# Nanobody mutations against a plasmid stabilization system protein

The target is a plasmid stabilization system protein from Pseudomonadota, possibly a single domain of it. Its site is mostly helical, with an adjoining strand, and mixes hydrophobic and charged side chains.

Target sequence: MRLLWRPSAEEDRRAIFLYIATDNIAAAEALDDRIASCARQLLDFPGSGREGRISNTRELVIPGTRYLIVYSASQETTEIIRVLHTAQKWPPDEDSPEN

Starting nanobody (VHH) sequence: QVQLVESGGGSVQAGGSLRLSCAASGNLSDYDFVGWFRQAPGKEREGVAALNTGDGYTYYADSVKGRFTVSLDNAKNTVYLQMNSLKPEDTALYYCAALNFRRSGDEGGYDRLDYWGQGTQVTVSA

Predicted structure:
């Protein structure tokens, strides 16, 4: 079982870190560590998220935060697709700024 | 790896200006973000200003917008913080940082690496 990060999820993670860090570096570090930890848990428990809003994806709310992980899981890989604030519109459309 | 050395700190009266410099031993443009953080006594370290080295986008804490400017001189491998209209609440130890998110390990992982200077003191008296 491998954990893969889609480029979109990598960018989400960088953007979230810097956004929080300009206000509170300790909070940014703690959140990023929690994102990473929750993603690793999906290797052992790929079904722990709920059925996602996009076909063939699942969504895991990161406990104690307002963020969720959008992912897909197969027998061989778990792929992290996005990391989103729960207030962001998902799935995106023409008018959405989330991209 | 990068080593970061801050300079330019000191004491000024409220309303004054200071320019902080952060010289790097490695190429700062190889890092995703470079910037400035600060820590006042008894408070947590907080971000002040940062720059995305890829597109030049800058970020500022609300408390410093319009007064502070972050910039990067790639030729000198140095990041700057211009601080104008300083207030007593700006008093803190100011740190330069370089941050990188990179692929790692046997699992195709993705991790954050942070590098920090030792800090330069800024003191603003009323």
């Amino acid at each position: 079982m491998r954990l893969l990060w889609r480029p979109s999820a990598e960018e989400d993670r960088r953007a979230i870190f810097l956004y929080i860090a300009t206000d509170n570096i300790a909070a940014a570090e703690a959140l990023d560590d929690r994102i990473a930890s929750c993603a690793r848990q999906l290797l052992d428990f790929p079904g722990s998220g709920r059925e996602g809003r996009i076909s063939n994806t699942r969504e895991l709310v990161i406990p104690g935060t307002r963020y969720l992980i959008v992912y897909s899981a197969s027998q061989e890989t778990t792929e992290i697709i996005r990391v989103l604030h729960t207030a962001q519109k998902w799935p995106p459309d023409e008018d959405s700024p989330e991209n | 790896q990068v080593q970061l050395v801050e300079s330019g700190g000191g004491s000024v009266q409220a309303g004054g200006s200071l320019r902080l410099s952060c010289a790097a031993s490695g190429n700062l443009s190889d890092y995703d973000f470079v910037g400035w953080f600060r820590q006042a006594p008894g408070k947590e370290r907080e971000g002040v200003a940062a720059l995305n080295t890829g597109d030049g986008y800058t970020y500022y804490a609300d408390s410093v917008k319009g007064r502070f400017t972050v910039s990067l001189d790639n030729a000198k491998n140095t990041v700057y913080l211009q601080m104008n209209s300083l207030k007593p609440e700006d008093t803190a130890l100011y740190y330069c940082a370089a941050l990188n998110f990179r692929r790692s390990g046997d699992e195709g992982g993705y991790d954050r690496l942070d590098y920090w200077g030792q800090g330069t003191q800024v003191t603003v008296s009323a």

Numbering runs sequentially along each chain and follows no antibody scheme. All structures and outcomes here are computed predictions, untested by experiment.

The starting design is the first baseline. Its CDR1 residues Asp32 and Phe33 rest against target Arg14 and Leu18, respectively, and Tyr59 in CDR2 meets target Thr22. CDR3 supplies the other main contacts through Phe101, Arg103, Tyr110 and Arg112.

## Glu107Asp/Tyr110Ile

Taken together, Glu107Asp/Tyr110Ile in CDR3 appear to disfavor predicted binding. In the baseline, Glu107 only grazes target Arg2, Leu3 and Leu4, while Tyr110 lies against target Trp5, Glu10 and Arg13 and hydrogen-bonds to Arg13 through its backbone. The variant has no reliable pose, so loss of ring packing is only a possible cause.

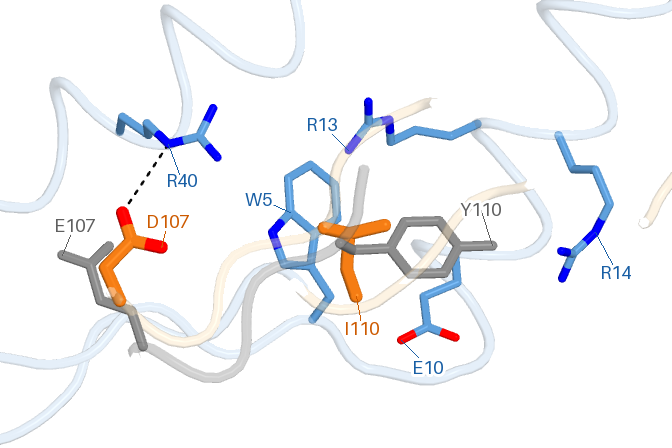
Glu107Asp/Tyr110Ile, with old side chains in gray, new ones in orange, and target Trp5, Glu10, Arg13, Arg14 and Arg40 in blue. Here and below, any dashes link polar atoms that lie close in one sampled model; the text follows the consensus of the predictions, so the two can differ.

## Leu99Ile/Tyr110Ile

Carrying Leu99Ile/Tyr110Ile, the binder is about unchanged in predicted binding, and the baseline stays. In CDR3, Leu99 has no consistent partner, whereas Ile99 reaches target Phe17. Ile110 keeps the contacts with target Trp5 and Glu10 and the backbone hydrogen bond, but stops packing against target Arg13. The gain may offset the loss.

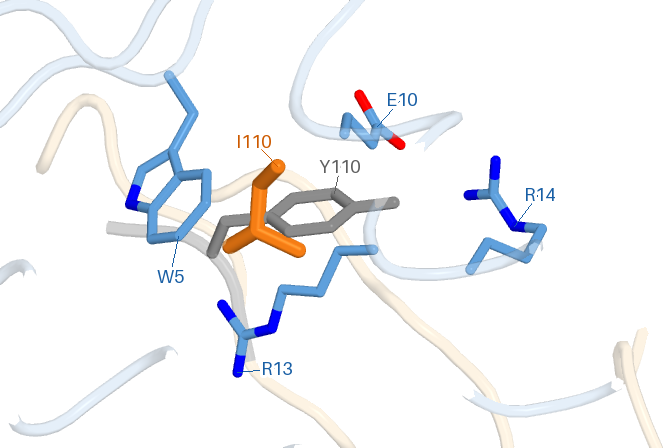
Tyr110Ile beside target Trp5, Glu10, Arg13 and Arg14.

## Ala50Leu

Owing to Ala50Leu in CDR2, the modelled complex weakens. Ala50 makes no lasting contact with the target, and the variant cannot be placed with confidence. The contacts do not explain the result, though the larger leucine might crowd its neighbors.

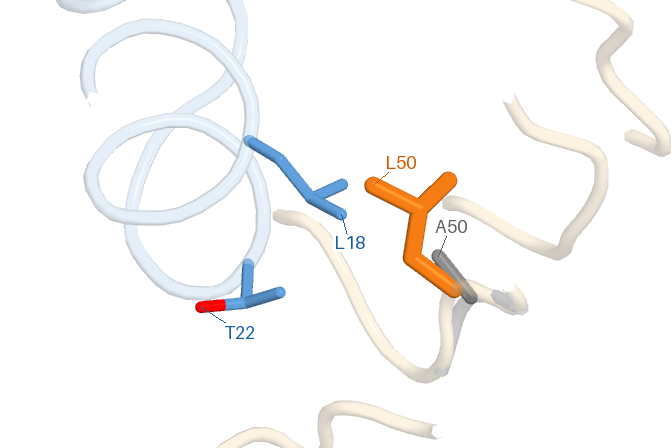
Ala50Leu laid onto the baseline pose, near target Leu18 and Thr22.

## Phe101Lys/Gly108Ser

One would expect the Phe101Lys/Gly108Ser variant to bind more weakly than the baseline. Phe101 sits against target Phe17 and Asp32, while Gly108, also in CDR3, skims target Leu3, Leu4 and Trp5. The new pose is uncertain. Trading a ring for a charge could cost hydrophobic packing, and serine could restrict the loop, but neither effect is isolated.

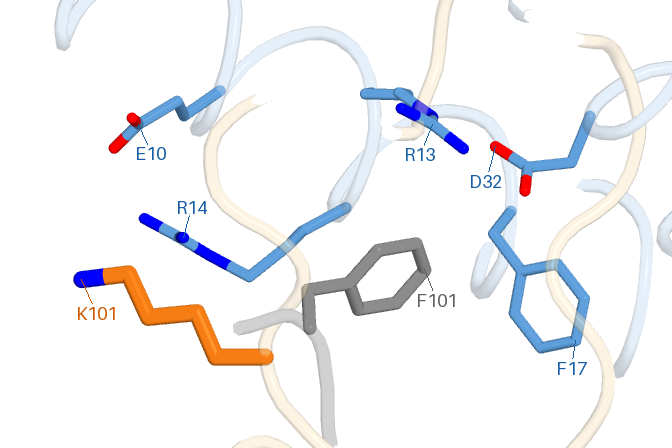
Phe101Lys laid onto the baseline pose, with target Glu10, Arg13, Arg14, Phe17 and Asp32.

## Tyr110Ile

Taken on its own, Tyr110Ile appears to disfavor predicted binding. No dependable pose emerges, but isoleucine probably covers less of target Trp5, Glu10 and Arg13 than the ring does. Since the same mutation is about neutral alongside Leu99Ile, Ile99 seems to compensate for it.

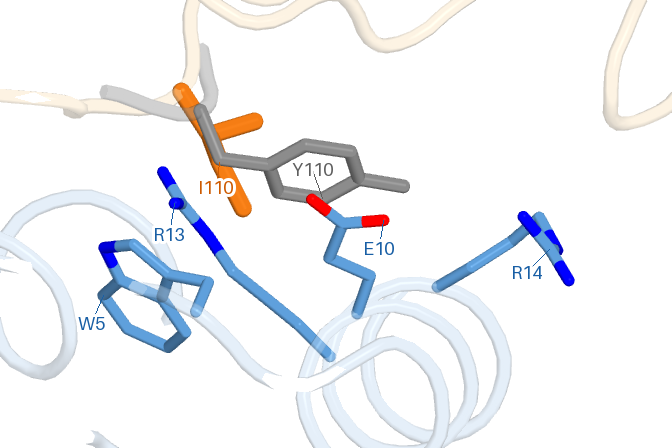
Tyr110Ile with target Trp5, Glu10, Arg13 and Arg14.

## Glu107Asp

Carrying Glu107Asp, the binder is roughly level with the baseline in predicted binding and does not replace it. The mutation shortens a side chain that hardly reaches the target and preserves its charge, which may explain the tolerance, although the variant's pose is uncertain. This points to Tyr110Ile as the likelier liability in Glu107Asp/Tyr110Ile.

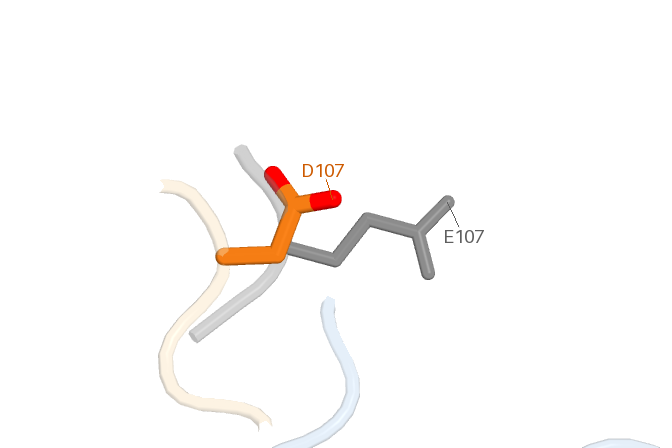
Glu107Asp, with no target residue close enough to draw.

## Leu113Thr

With Leu113Thr in CDR3, the complex is predicted to weaken. Leu113 has no stable target contact and the variant has no trustworthy pose, so the contacts offer no explanation. A smaller, more polar residue might support the loop less well.

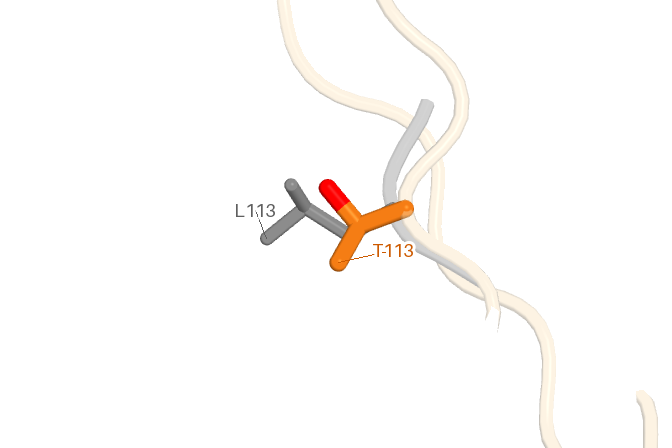
Leu113Thr laid onto the baseline pose, with no target residue near enough to show.

## Tyr110Ser/Asp114Asn

One would expect Tyr110Ser/Asp114Asn to loosen binding relative to the baseline. Asp114 in CDR3 lies near target Glu29, so a neutral amide could ease repulsion. Serine, however, lacks the ring that covers target Trp5, Glu10 and Arg13. That loss may dominate, but the variant cannot be positioned reliably enough to tell.

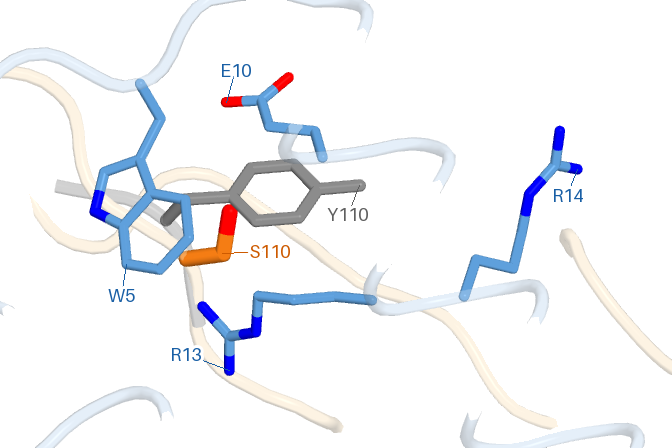
Tyr110Ser beside target Trp5, Glu10, Arg13 and Arg14.

## Tyr59Arg/Phe101His

As a pair, Tyr59Arg/Phe101His appear to disfavor modelled binding. In the baseline, Tyr59 touches target Thr22, and Phe101 touches target Phe17 and Asp32. Both replacements are more polar and may suit this packing less well. Their contacts are unresolved, and either could be responsible.

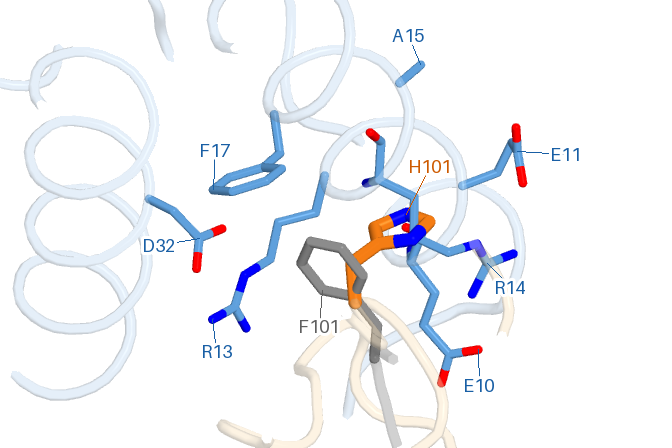
Phe101His laid onto the baseline pose, with target residues including Arg13, Arg14, Phe17 and Asp32.

## Glu107Phe

Carrying Glu107Phe, the binder is impaired in predicted binding relative to the baseline. An acid at the fringe of the interface becomes a bulky hydrophobic residue, and no convincing pose results. The faint original contacts with target Arg2, Leu3 and Leu4 do not account for the decline.

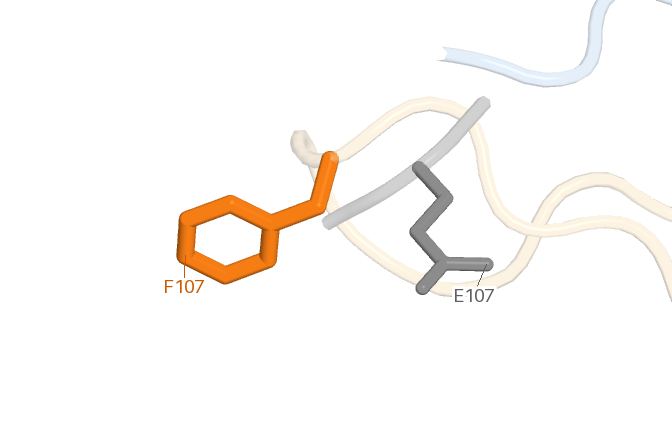
Glu107Phe laid onto the baseline pose, with no target residue within drawing range.

## Asp32Asn/Tyr110Arg

Owing to Asp32Asn/Tyr110Arg, the computed complex weakens. Binder Asp32 loses its negative charge beside target Arg14, while binder position 110 trades its ring for a positive charge near target Arg13. Both changes could be unwelcome beside these arginines, although the variant's placement is too doubtful to confirm it.

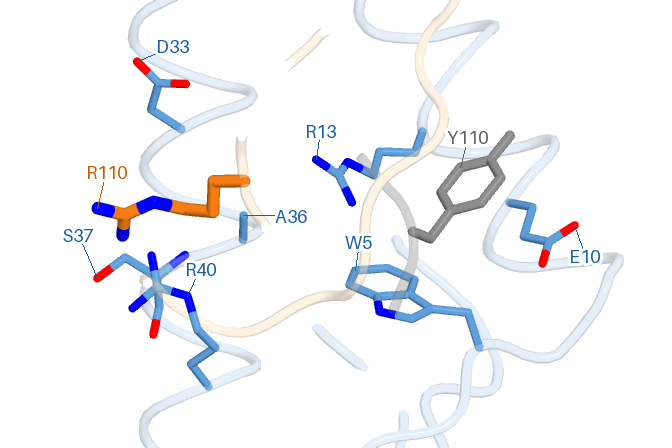
Tyr110Arg laid onto the baseline pose, with target residues including Trp5, Glu10, Arg13, Asp33 and Arg40.

## Leu99Ile/Glu107Asp

One would expect the Leu99Ile/Glu107Asp variant to bind more tightly than the baseline. Ile99 gains hydrophobic contact with target Phe17, and Asp107 forms a salt bridge with target Arg40 that Glu107 does not make. Glu107Asp alone is about neutral, so Ile99 seems to make the difference, perhaps in cooperation with the aspartate. Both mutations enter the baseline.

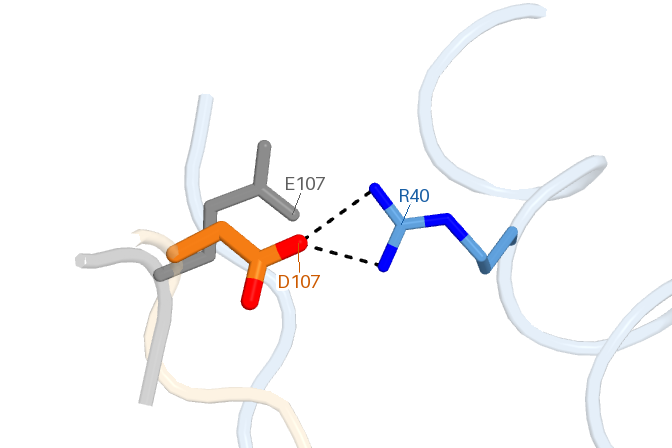
Glu107Asp beside target Arg40.

## Gly109Ala/Tyr110Trp

Taken together, Gly109Ala/Tyr110Trp in CDR3 appear to disfavor predicted binding strongly. In the new baseline, Gly109 brushes target Leu3 and Trp5, and Tyr110 adds a hydrogen bond with target Arg14 to its earlier contacts. The variant has no credible pose. Tryptophan may be too large here, or alanine may disturb the loop's shape.

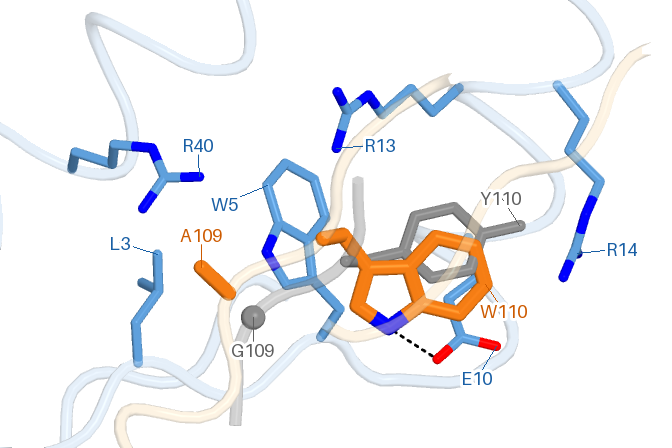
Gly109Ala/Tyr110Trp with target Leu3, Trp5, Glu10, Arg13, Arg14 and Arg40.

## Asp107Phe/Tyr110Phe

Carrying Asp107Phe/Tyr110Phe, the binder is essentially unchanged in predicted binding, and neither mutation is kept. Binder position 107 exchanges its salt bridge to target Arg40 for a backbone-to-backbone hydrogen bond with target Leu3. Phe110 retains the ring packing but, lacking the hydroxyl, leans on target Arg14 without a hydrogen bond. Binder Asp32 gains a salt bridge to that arginine, so the gains and losses plausibly cancel.

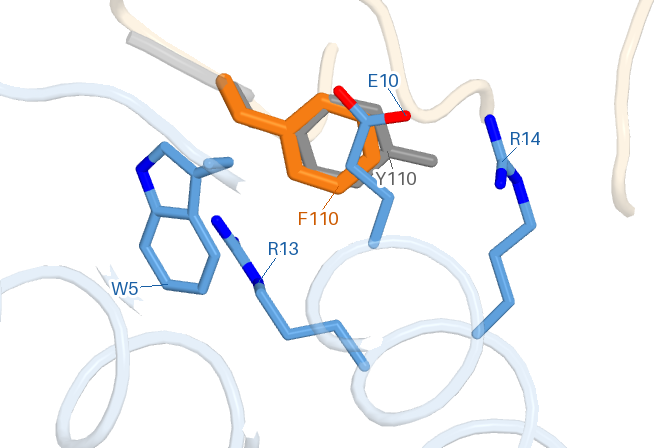
Tyr110Phe beside target Trp5, Glu10, Arg13 and Arg14.

## Asn52Glu/Tyr110Ile

Owing to Asn52Glu/Tyr110Ile, the modelled complex strengthens, and both mutations join the baseline. Position 52 in CDR2 has no persistent target contact before or after. Ile110 still meets target Trp5 and Glu10 and keeps its backbone hydrogen bond, but gives up the packing on target Arg13 and the hydrogen bond to target Arg14.

Elsewhere, binder Asp107 gains contact with target Leu43, binder Asp111 forms a salt bridge with target Arg40, and binder Arg103 loses its bridge to target Glu10. A shift in CDR3 may underlie the gain, but neither mutation can be credited separately.

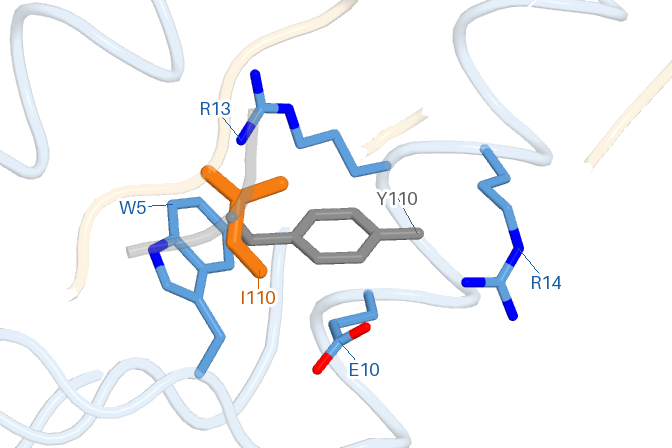
Tyr110Ile near target Trp5, Glu10, Arg13 and Arg14.

## Gly109Leu

One would expect the Gly109Leu variant to bind more tightly than the baseline, and it is carried forward. Glycine only skims target Leu3, Trp5 and Arg40, whereas leucine nestles against Ala39, Arg40 and Leu43 on a target helix. Together with the aliphatic stem of the arginine, these hydrophobic residues probably offer a patch that glycine leaves uncovered.

Binder Arg103 also regains its salt bridge with target Glu10, and the backbone of binder Gly108 hydrogen-bonds to target Trp5. The bridge from binder Asp111 to target Arg40 is lost.

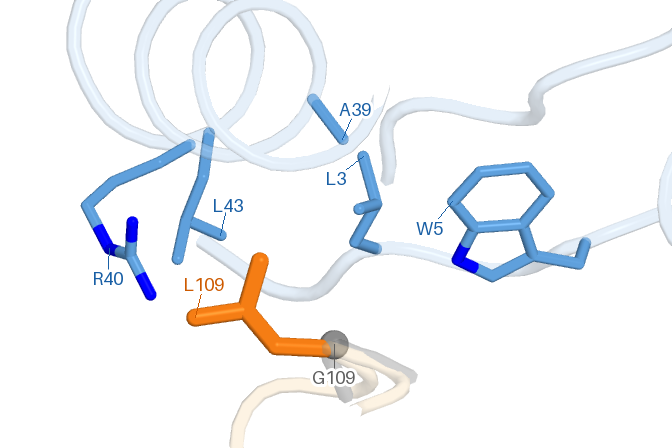
Gly109Leu with target Leu3, Trp5, Ala39, Arg40 and Leu43.

## Phe33Ser/Ile99Lys

In combination, Phe33Ser/Ile99Lys appear to disfavor predicted binding severely. In the baseline, Phe33 covers target Arg14 and Leu18, and Ile99 contacts target Phe17. A small polar residue and a charged one probably suit this largely nonpolar packing poorly, though the new pose is unreliable and their effects cannot be separated.

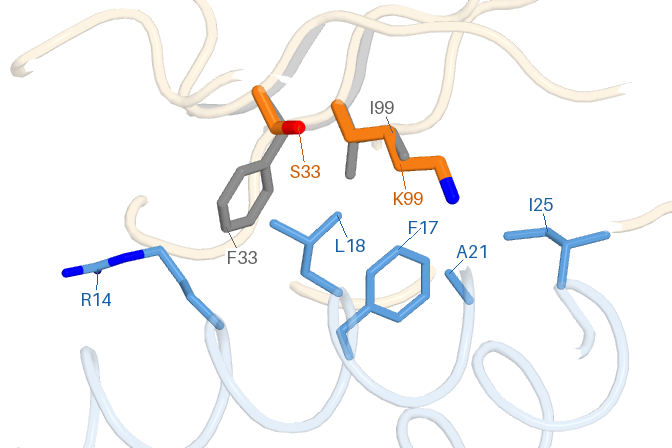
Phe33Ser/Ile99Lys laid onto the baseline pose, with target Arg14, Phe17, Leu18, Ala21 and Ile25.

## Asp55Asn/Leu109Glu

Carrying Asp55Asn/Leu109Glu, the binder is greatly impaired in predicted binding relative to the baseline. Position 55 in CDR2 has no regular target partner in either form. Glu109 touches target Leu3 and forms a salt bridge with target Arg40, but leaves target Ala39 and Leu43.

Binder Asp107 also loses target Leu43, and backbone hydrogen bonds vanish between Asp107 and target Leu3 and between binder Arg45 and target Ile25. New contacts from binder Glu52 to target Leu18 and binder Arg103 to the backbone of target Trp5 do not rescue the variant. Lost leucine packing is the likelier cause, although it is not isolated.

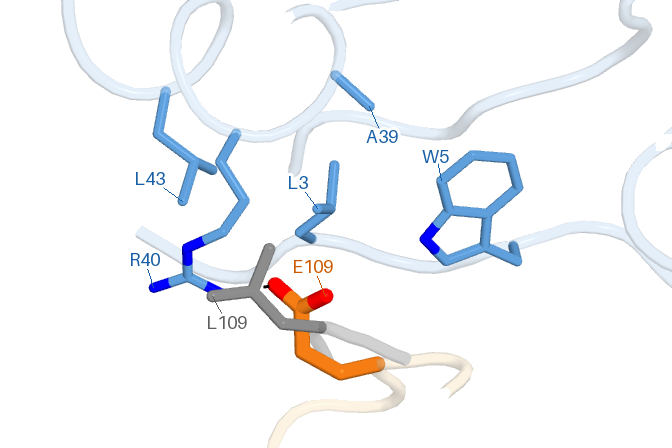
Leu109Glu with target Leu3, Trp5, Ala39, Arg40 and Leu43.

## Arg112Thr

Owing to Arg112Thr, the predicted complex weakens sharply. Arg112 lies along target Phe17, Glu29 and Asp32 and forms salt bridges with target Asp32 and Asp33. The variant cannot be placed reliably, but threonine presumably lacks both the reach and the charge to serve this acidic patch.

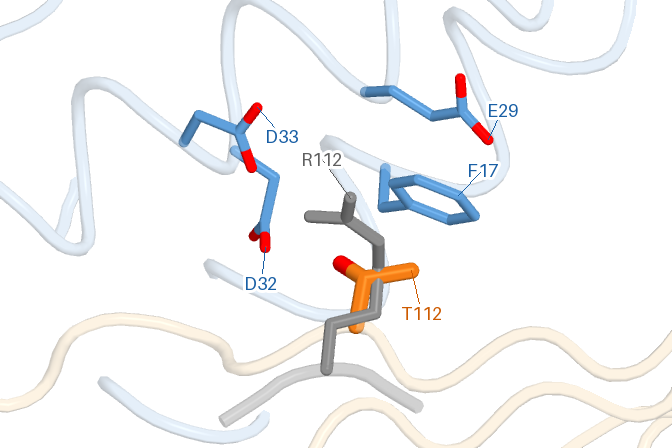
Arg112Thr laid onto the baseline pose, with target Phe17, Glu29, Asp32 and Asp33.

## Leu99Ile/Glu107Asp/Asn52Glu/Tyr110Ile/Gly109Leu

The best design overall combines Asn52Glu/Leu99Ile/Glu107Asp/Gly109Leu/Tyr110Ile. It is predicted to bind far better than the starting nanobody, and its interface is modelled with confidence.

Final sequence: QVQLVESGGGSVQAGGSLRLSCAASGNLSDYDFVGWFRQAPGKEREGVAALETGDGYTYYADSVKGRFTVSLDNAKNTVYLQMNSLKPEDTALYYCAAINFRRSGDDGLIDRLDYWGQGTQVTVSA

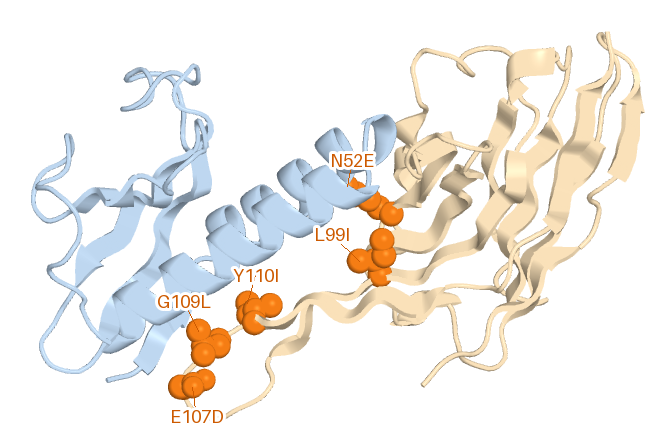
The final complex, with the target in pale blue, the binder in pale orange and side chains that differ from the start as orange spheres.

## What the target wants from a binder

The predictions favor hydrophobic cover for target Phe17 and Leu18, supplied by binder Phe33, Ile99 and Phe101, and a leucine at binder position 109 against target Ala39, Arg40 and Leu43. They also favor a long, positive side chain at binder position 112 for target Asp32 and Asp33. Binder Arg103 pairs with target Glu10, and framework Phe37, Arg45 and Trp116 gather around target Ile25, though no variant tests these residues.

Binder positions 107 and 110 depend on context. Aspartate at 107 is favored alongside Ile99. With Ile99 present, position 110 accommodates tyrosine, phenylalanine or isoleucine against target Trp5 and Glu10, each keeping the backbone hydrogen bond to target Arg13.

The predictions argue against Ala50Leu, Leu113Thr and Arg112Thr, and against Glu107Phe or Tyr110Ile alone in the starting design. Judging from paired mutations only, they also disfavor serine, arginine or tryptophan at binder position 110, and polar or charged replacements at binder positions 33, 99, 101 and 109, even where a new salt bridge forms.